Target, a DUF4325 domain-containing protein from Sulfobacillus: MEPLIIDCAAFCHSPILGQRAQAQPLRTLLETHIAQNHPVICDFRGVEVLTSAFMDECFGQLWDHVPHDTLRTLIRVRHLNANNHAIWQFVLAHRNTASHPRHNDA

Starting design, a 67-residue minibinder: SYYELFLEEQRLAEEVLDLLQSSSMSEERKQEIYNYLEKVQARLDATGGIRRTIRELRRIIRIIRAA

Folding the sequences together gives this model.
């Protein structure tokens, strides 16, 4: 199945991806494609600024609520610059180690 | 807690961009602050630079508000 390529700056109408409100429509789009088992590439070419807030609201929320195997299979990112890649890794690493109080349901 | 610092850093980064969007600064000056914001956030890592990042974000906010 060919992946859908999302031009993230074009989708958000800005090269500045910093706001939770901006991230929510992108997260919803990704959730829709995940539910359809449709692979997606998020292309960050043209993004000048990306904040931890945007990254956490979009991808951090997915990381918390979607099985990691599913995300790894379906969601890829491209063309993060080195600074934005560091933000990406920081947010996901925090979500891997951050705990909300939760019960083991197994 | 570190989780509270994580959320505070995110709130401050979002506030920087909210303030820049409504600021009367020139686009050139805004671009300089965007570039600085990117550098400040790129120092986020697992080694605990988050408090430094928060201090720098607060400094950026003061700069924007003074303009």
């Amino acid at each position: 199945m060919e992946p859908l390529i999302i031009d993230c700056a074009a989708f958000c109408h800005s090269p500045i991806l910093g706001q939770r409100a901006q991230a929510q429509p992108l997260r919803t789009l990704l959730e829709t494609h995940i539910a359809q088992n449709h692979p997606v590439i998020c292309d960050f070419r043209g993004v000048e600024v990306l904040t931890s807030a945007f990254m956490d609201e979009c991808f951090g929320q997915l990381w918390d609520h979607v099985p990691h195997d599913t995300l790894r299979t379906l969601i890829r990112v491209r063309h993060l610059n080195a600074n934005n890649h560091a933000i990406w890794q920081f947010v996901l690493a925090h979500r891997n180690t951050a705990s909300h109080p939760r019960h083991n349901d197994a | 807690s570190y989780y509270e610092l994580f959320l505070e850093e995110q709130r401050l980064a979002e506030e920087v961009l909210d303030l820049l969007q409504s600021s009367s600064m020139s686009e050139e000056r805004k671009q300089e602050i965007y570039n600085y914001l990117e550098k400040v956030q790129a120092r986020l890592d697992a080694t605990g630079g988050i408090r430094r990042t928060i201090r720098e974000l607060r400094r950026i906010i003061r700069i924007i508000r003074a303009a």

The site combines target loop residues, including Ile16, Gln19 and Val49 to Thr51, with helical residues such as Arg20, Ser52, Ala53, Asp56, Asn83, Phe90 and His94. Binder helix 1 runs across it from the target's His94 to Gln19, while helix 2 and the following loop face the target's Val49, Asn83, Ile87 and Phe90. All structures and outcomes here are computed predictions, plausible but untested by experiment.

Each mutant carries one new mutation in the working design, the best binder up to that point.

## Glu38Ile

The interface after Glu38Ile is predicted to be more stable than in the starting design. On binder helix 2, glutamate hydrogen-bonds to target Asn81 and rests against Asn83. Isoleucine keeps the Asn83 contact and adds target Val49. That nonpolar contact probably outweighs losing both the Asn81 bond and one from binder Gln41 to the target's Leu50 backbone. Ile38 is carried forward.

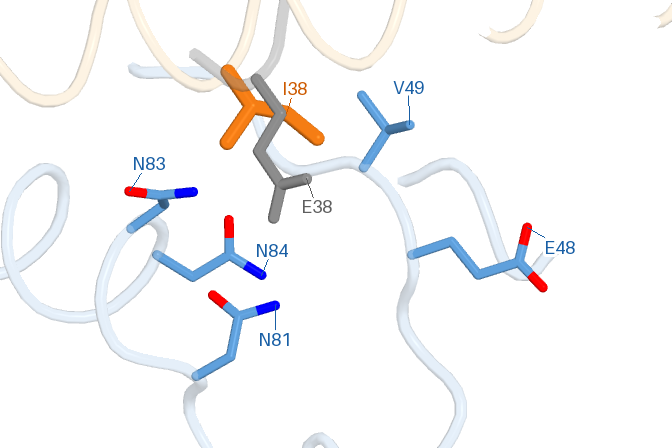
Glu38Ile, with the old side chain in gray, the new one in orange, and target residues including Val49, Asn81 and Asn83 in blue. The close-ups each come from a single predicted structure, whose polar contacts are dashed; the text counts only contacts that most of the models share.

## Leu37Tyr

Leu37Tyr is expected to make the binder far less potent at binding than the working design. Leu37, on helix 2, only grazes target Val49, and with tyrosine there is no reliable model of the complex. There may be too little room for an aromatic ring beside this target loop.

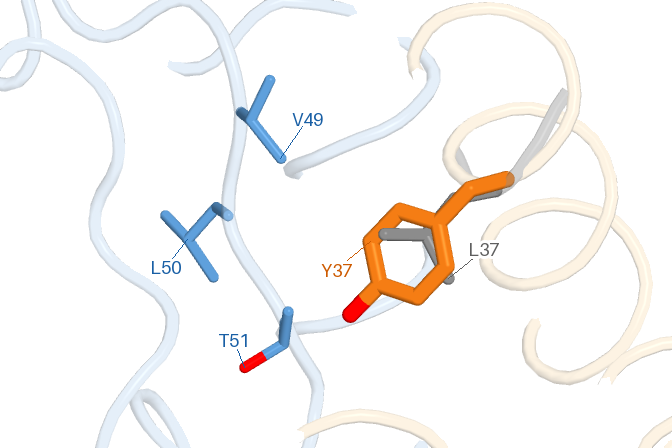
Leu37Tyr laid onto the earlier pose, beside target Val49, Leu50 and Thr51.

## Glu9Arg

By the model's reckoning, Glu9Arg gives a much weaker binder. Glu9, on helix 1, hydrogen-bonds to target Ser52, whereas the arginine mutant cannot be placed with confidence. Replacing an acceptor with a longer, positively charged donor plausibly deprives the serine hydroxyl of its partner.

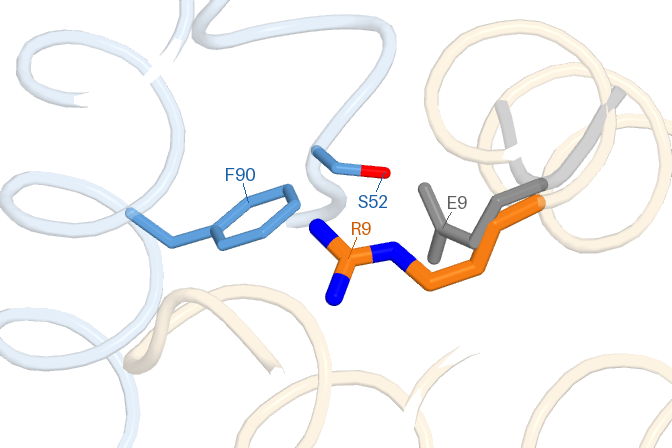
Glu9Arg laid onto the earlier pose, near target Ser52 and Phe90.

## Leu44Pro

Predicted affinity is compromised by Leu44Pro. Leucine reaches from the binder loop to target Phe90, while proline touches target Ala86 instead. Binder Gln41 regains its bond to the target's Leu50 backbone, but this apparently cannot replace hydrophobic contact with the ring.

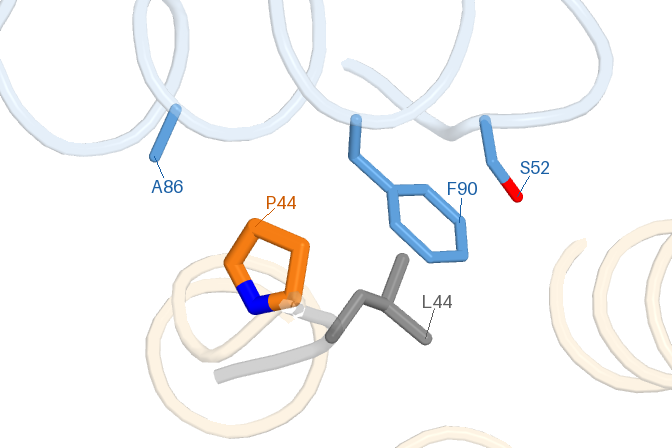
Leu44Pro with target Ser52, Ala86 and Phe90.

## Glu14Asp

The modelled interface is far less stable after Glu14Asp. Glu14, on helix 1, lies against target Gln19, Arg20 and Ala53, makes hydrogen bonds involving backbone with the first two, and forms a salt bridge with Arg20. Aspartate keeps the charge yet gives no dependable pose, suggesting that glutamate's extra reach matters.

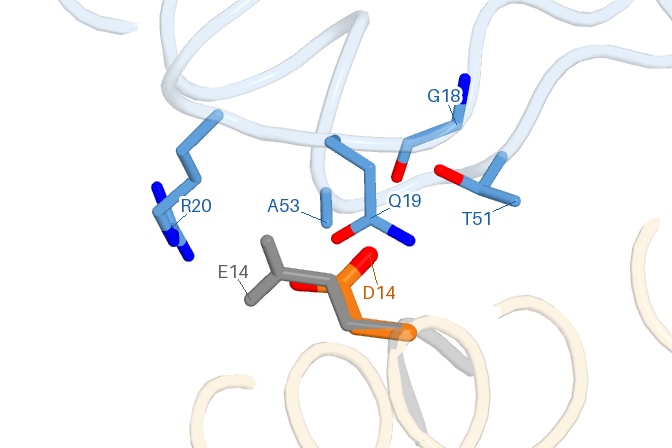
Glu14Asp laid onto the earlier pose, with target Gln19, Arg20 and Ala53.

## Leu44Gly

Leu44Gly is predicted to leave the binder much less able to bind. Glycine removes the side chain that meets target Phe90, and the binder's placement becomes uncertain. Lost packing and a more flexible loop could both contribute.

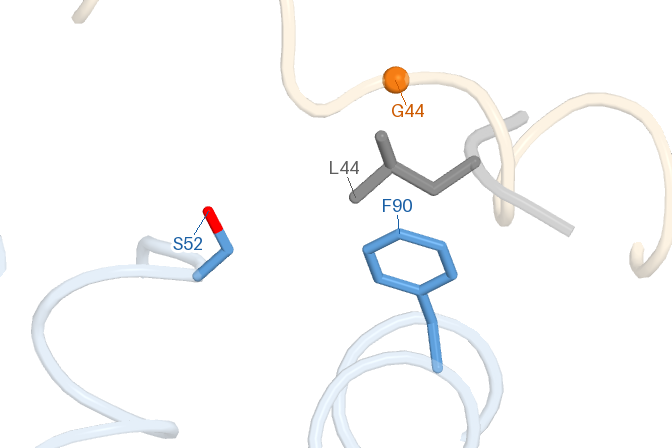
Leu44Gly near target Ser52 and Phe90.

## Gln10Lys

The model rates Gln10Lys a far weaker binder than the working design. There, Gln10 on helix 1 hydrogen-bonds to target Arg20 and Asp56 and fits against Ser52, Ala53 and Asp56. Lysine yields no convincing complex, perhaps because it is too long and brings a positive charge near target Arg20.

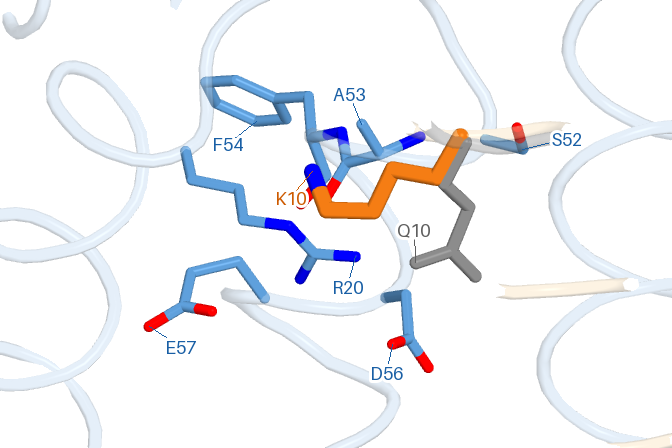
Gln10Lys laid onto the earlier pose, among target Arg20, Ser52, Ala53 and Asp56.

## Leu44Phe

Computed affinity falls with Leu44Phe. Phenylalanine keeps leucine's contact with target Phe90 and adds Ser52, and binder Gln41 again bonds to the target's Leu50 backbone. These contacts do not explain the decline, though a rigid ring may fit less comfortably than leucine.

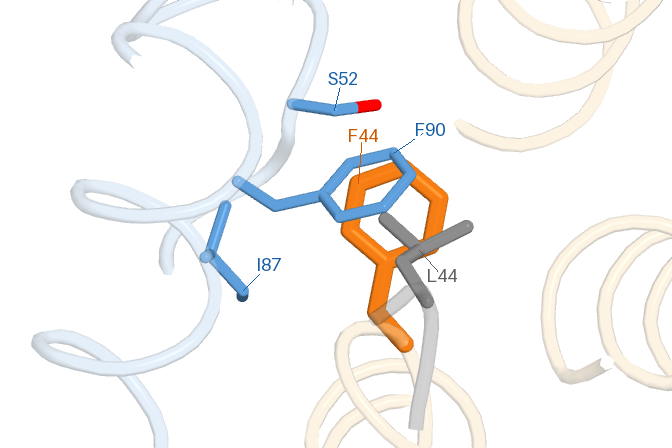
Leu44Phe with target Ser52, Ile87 and Phe90.

## Ala42Leu

After Ala42Leu, the interface is expected to be less stable. Both side chains touch target Asn83 from helix 2, so the added bulk finds no new partner, although binder Gln41 recovers its bond to target Leu50. Crowding is possible, but the contacts show no clear cause.

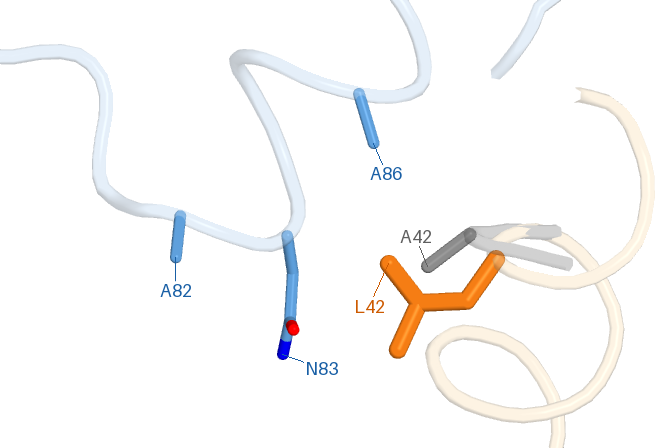
Ala42Leu beside target Ala82, Asn83 and Ala86.

## Gln41Met

Gln41Met is predicted to cut binding potency sharply. Gln41, on helix 2, hydrogen-bonds to both the backbone and side chain of target Ser52 and leans on Ile87. The mutant has no trustworthy pose, probably because methionine, though similar in size, lacks the amide needed for such bonds.

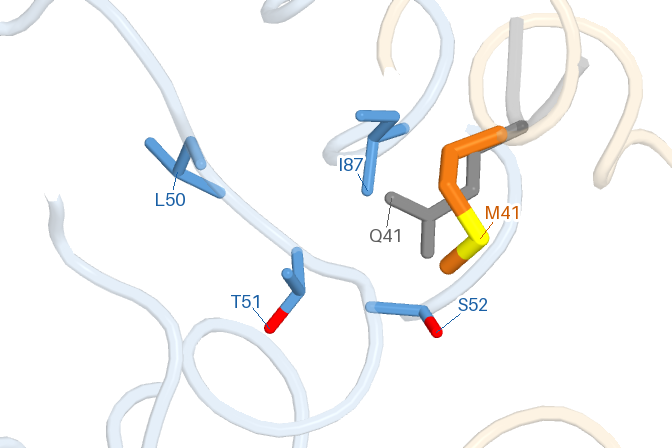
Gln41Met laid onto the earlier pose, with target Leu50, Thr51, Ser52 and Ile87.

## Glu9Ala

As modelled, Glu9Ala binds far more weakly than the working design. Alanine cannot make glutamate's hydrogen bond to target Ser52, and no well-defined complex emerges. Since a small neutral residue also fails, the missing carboxylate is a likelier common cause than arginine's bulk.

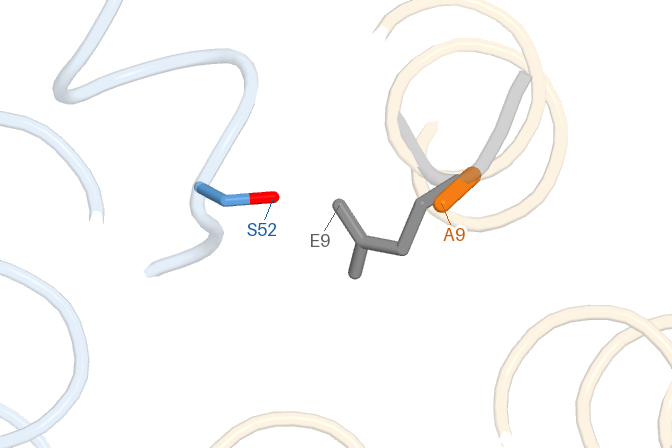
Glu9Ala with target Ser52.

## Ala42Val

Expected affinity is reduced for Ala42Val. Like alanine, valine touches only target Asn83, and the bond from binder Gln41 to target Leu50 returns. Taken with the leucine mutant, this suggests that the position suits a small side chain.

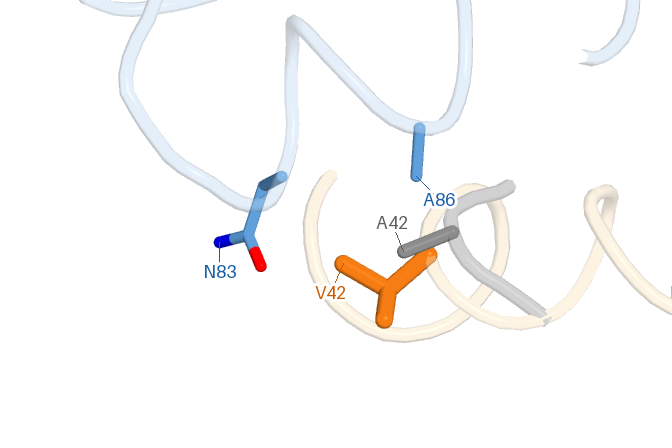
Ala42Val beside target Asn83 and Ala86.

## Tyr3Leu

The computed interface is much less stable after Tyr3Leu. Tyr3, near the start of helix 1, lies against target His94, and the leucine mutant is not reliably positioned. A shorter, wholly nonpolar side chain may be a poor match for this polar edge of the site.

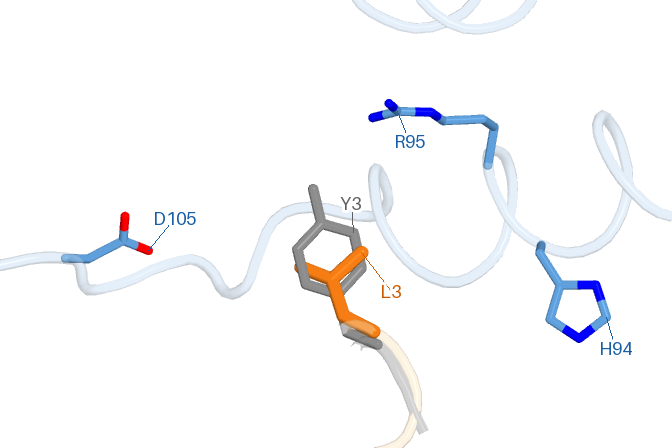
Tyr3Leu near target His94, Arg95 and Asp105.

## Gln10Asn

Gln10Asn is predicted to make the binder far more potent at binding. Asparagine keeps the hydrogen bond to target Arg20 and the packing against Ser52 and Ala53, but gives up Asp56 and gains a hydrogen bond to Ser52. Binder Gln41 also regains its bond to the target's Leu50 backbone. The shorter amide seems to fit the polar network around the serine better. Asn10 joins Ile38 in the working design.

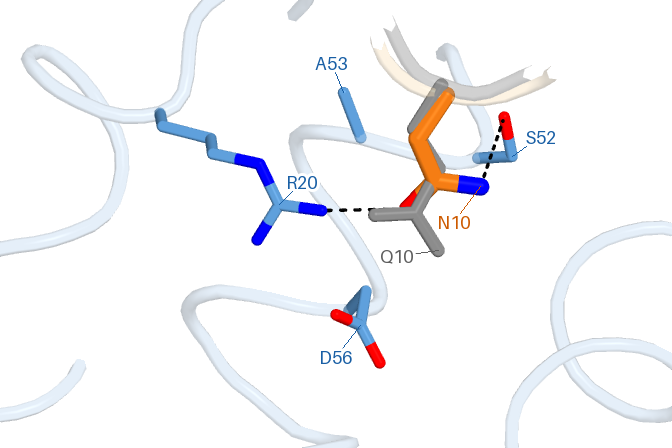
Gln10Asn among target Arg20, Ser52, Ala53 and Asp56.

## Tyr34Arg

In the model, Tyr34Arg is a much weaker binder than the updated working design. Tyr34, on helix 2, covers target Ile16 and Val49, whereas arginine reaches only Ile16 and the pose shifts. Binder Phe6 leaves target Asp56, Val91 and His94 and picks up Ile87, while binder Tyr3 and Leu7 meet target Phe90. The tyrosine ring probably anchors the binder on a hydrophobic patch ill suited to a charge.

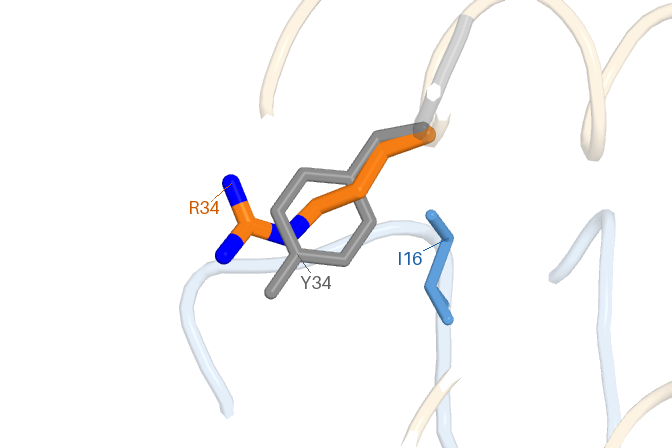
Tyr34Arg beside target Ile16, with the old binder laid onto the new pose.

## Leu44Asn

Predicted affinity is severely compromised by Leu44Asn, which leaves the binding geometry unresolved. Asparagine branches like leucine but is polar, so it is probably a poor substitute against the ring of target Phe90.

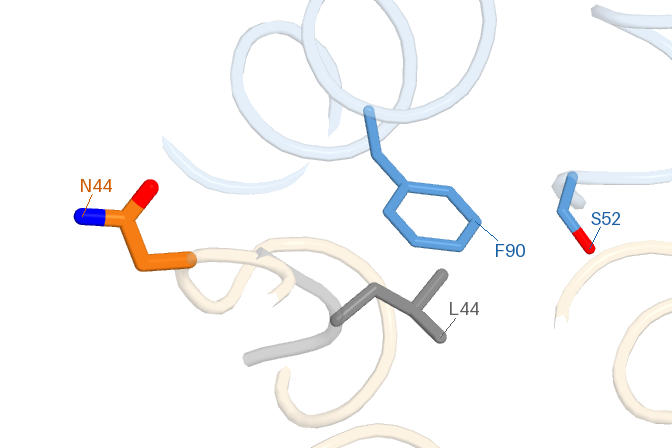
Leu44Asn laid onto the earlier pose, near target Ser52 and Phe90.

## Glu9Trp

With Glu9Trp, the interface is predicted to be far less stable, and no credible pose is found. Like arginine and alanine, tryptophan lacks the carboxylate that bonds to target Ser52, and its large surface apparently offers no compensation.

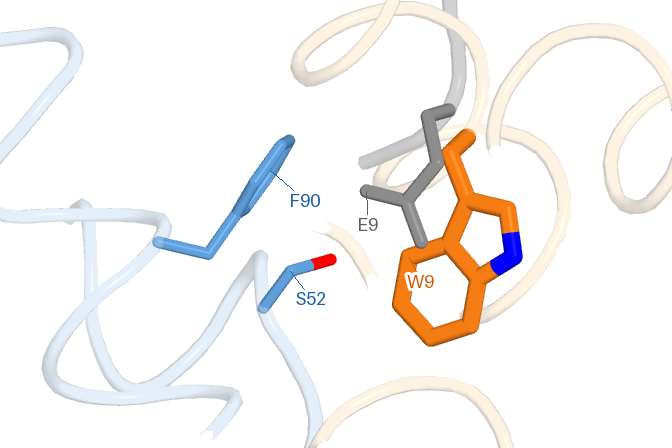
Glu9Trp laid onto the earlier pose, with target Ser52 and Phe90.

## Tyr3Glu

Tyr3Glu is expected to raise binding potency. In the current working design, Tyr3 has no persistent contact with the target. Glutamate hydrogen-bonds to target His94 and forms a salt bridge with Arg95. This charge pairing likely explains the gain, even though binder Gln41 loses its bond to target Leu50. Glu3 is carried forward.

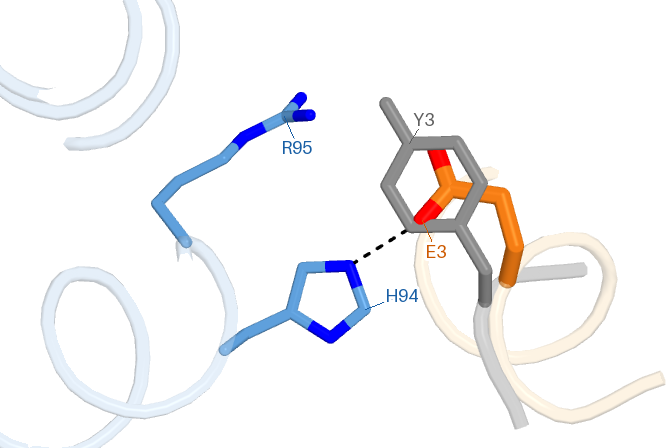
Tyr3Glu with target His94 and Arg95.

## Glu14Met

By the model's estimate, Glu14Met binds far more weakly. Glu14 still nestles against target Gln19, Arg20 and Ala53 with its hydrogen bonds intact, but the mutant cannot be placed reliably. Methionine offers length without a carboxylate and aspartate the reverse, so the position appears to need both.

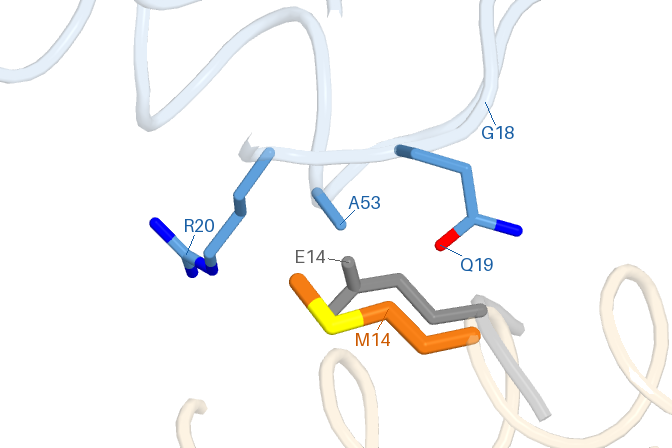
Glu14Met laid onto the earlier pose, with target Gly18, Gln19, Arg20 and Ala53.

## What the predictions favor

The best design carries Tyr3Glu/Gln10Asn/Glu38Ile and is predicted to bind far better than the start.

Final sequence: SYEELFLEENRLAEEVLDLLQSSSMSEERKQEIYNYLIKVQARLDATGGIRRTIRELRRIIRIIRAA

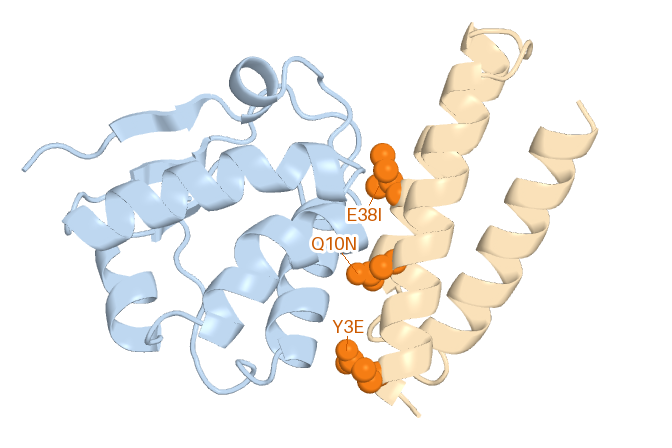
The whole final complex, with the target in pale blue, the binder in pale orange, and the side chains changed by Tyr3Glu/Gln10Asn/Glu38Ile as orange spheres.

The predictions favor a polar center in which binder Glu9, Asn10 and Gln41 all hydrogen-bond to target Ser52. On either side, they favor glutamate at binder position 14 against target Gln19 and Arg20, and at position 3 against target His94 and Arg95.

Around this center they favor nonpolar side chains of the right size: binder Tyr34 over target Ile16 and Val49, binder Ile38 against target Val49, binder Leu44 on target Phe90, and the small binder Ala42 beside target Asn83. Binder Phe6 and Leu17 also pack broadly, although no mutant tests them.

The changes to avoid are removing the central hydrogen-bonding groups, shortening binder Glu14 or making it nonpolar, placing positive charge at binder positions 9, 10 or 34, and adding bulk at 37 or 42. Leucine fares badly at position 3, while at 44 it beats proline, glycine, phenylalanine and asparagine. An extra contact alone is a poor guide: the bond from binder Gln41 to the target's Leu50 backbone appears in both better and worse mutants.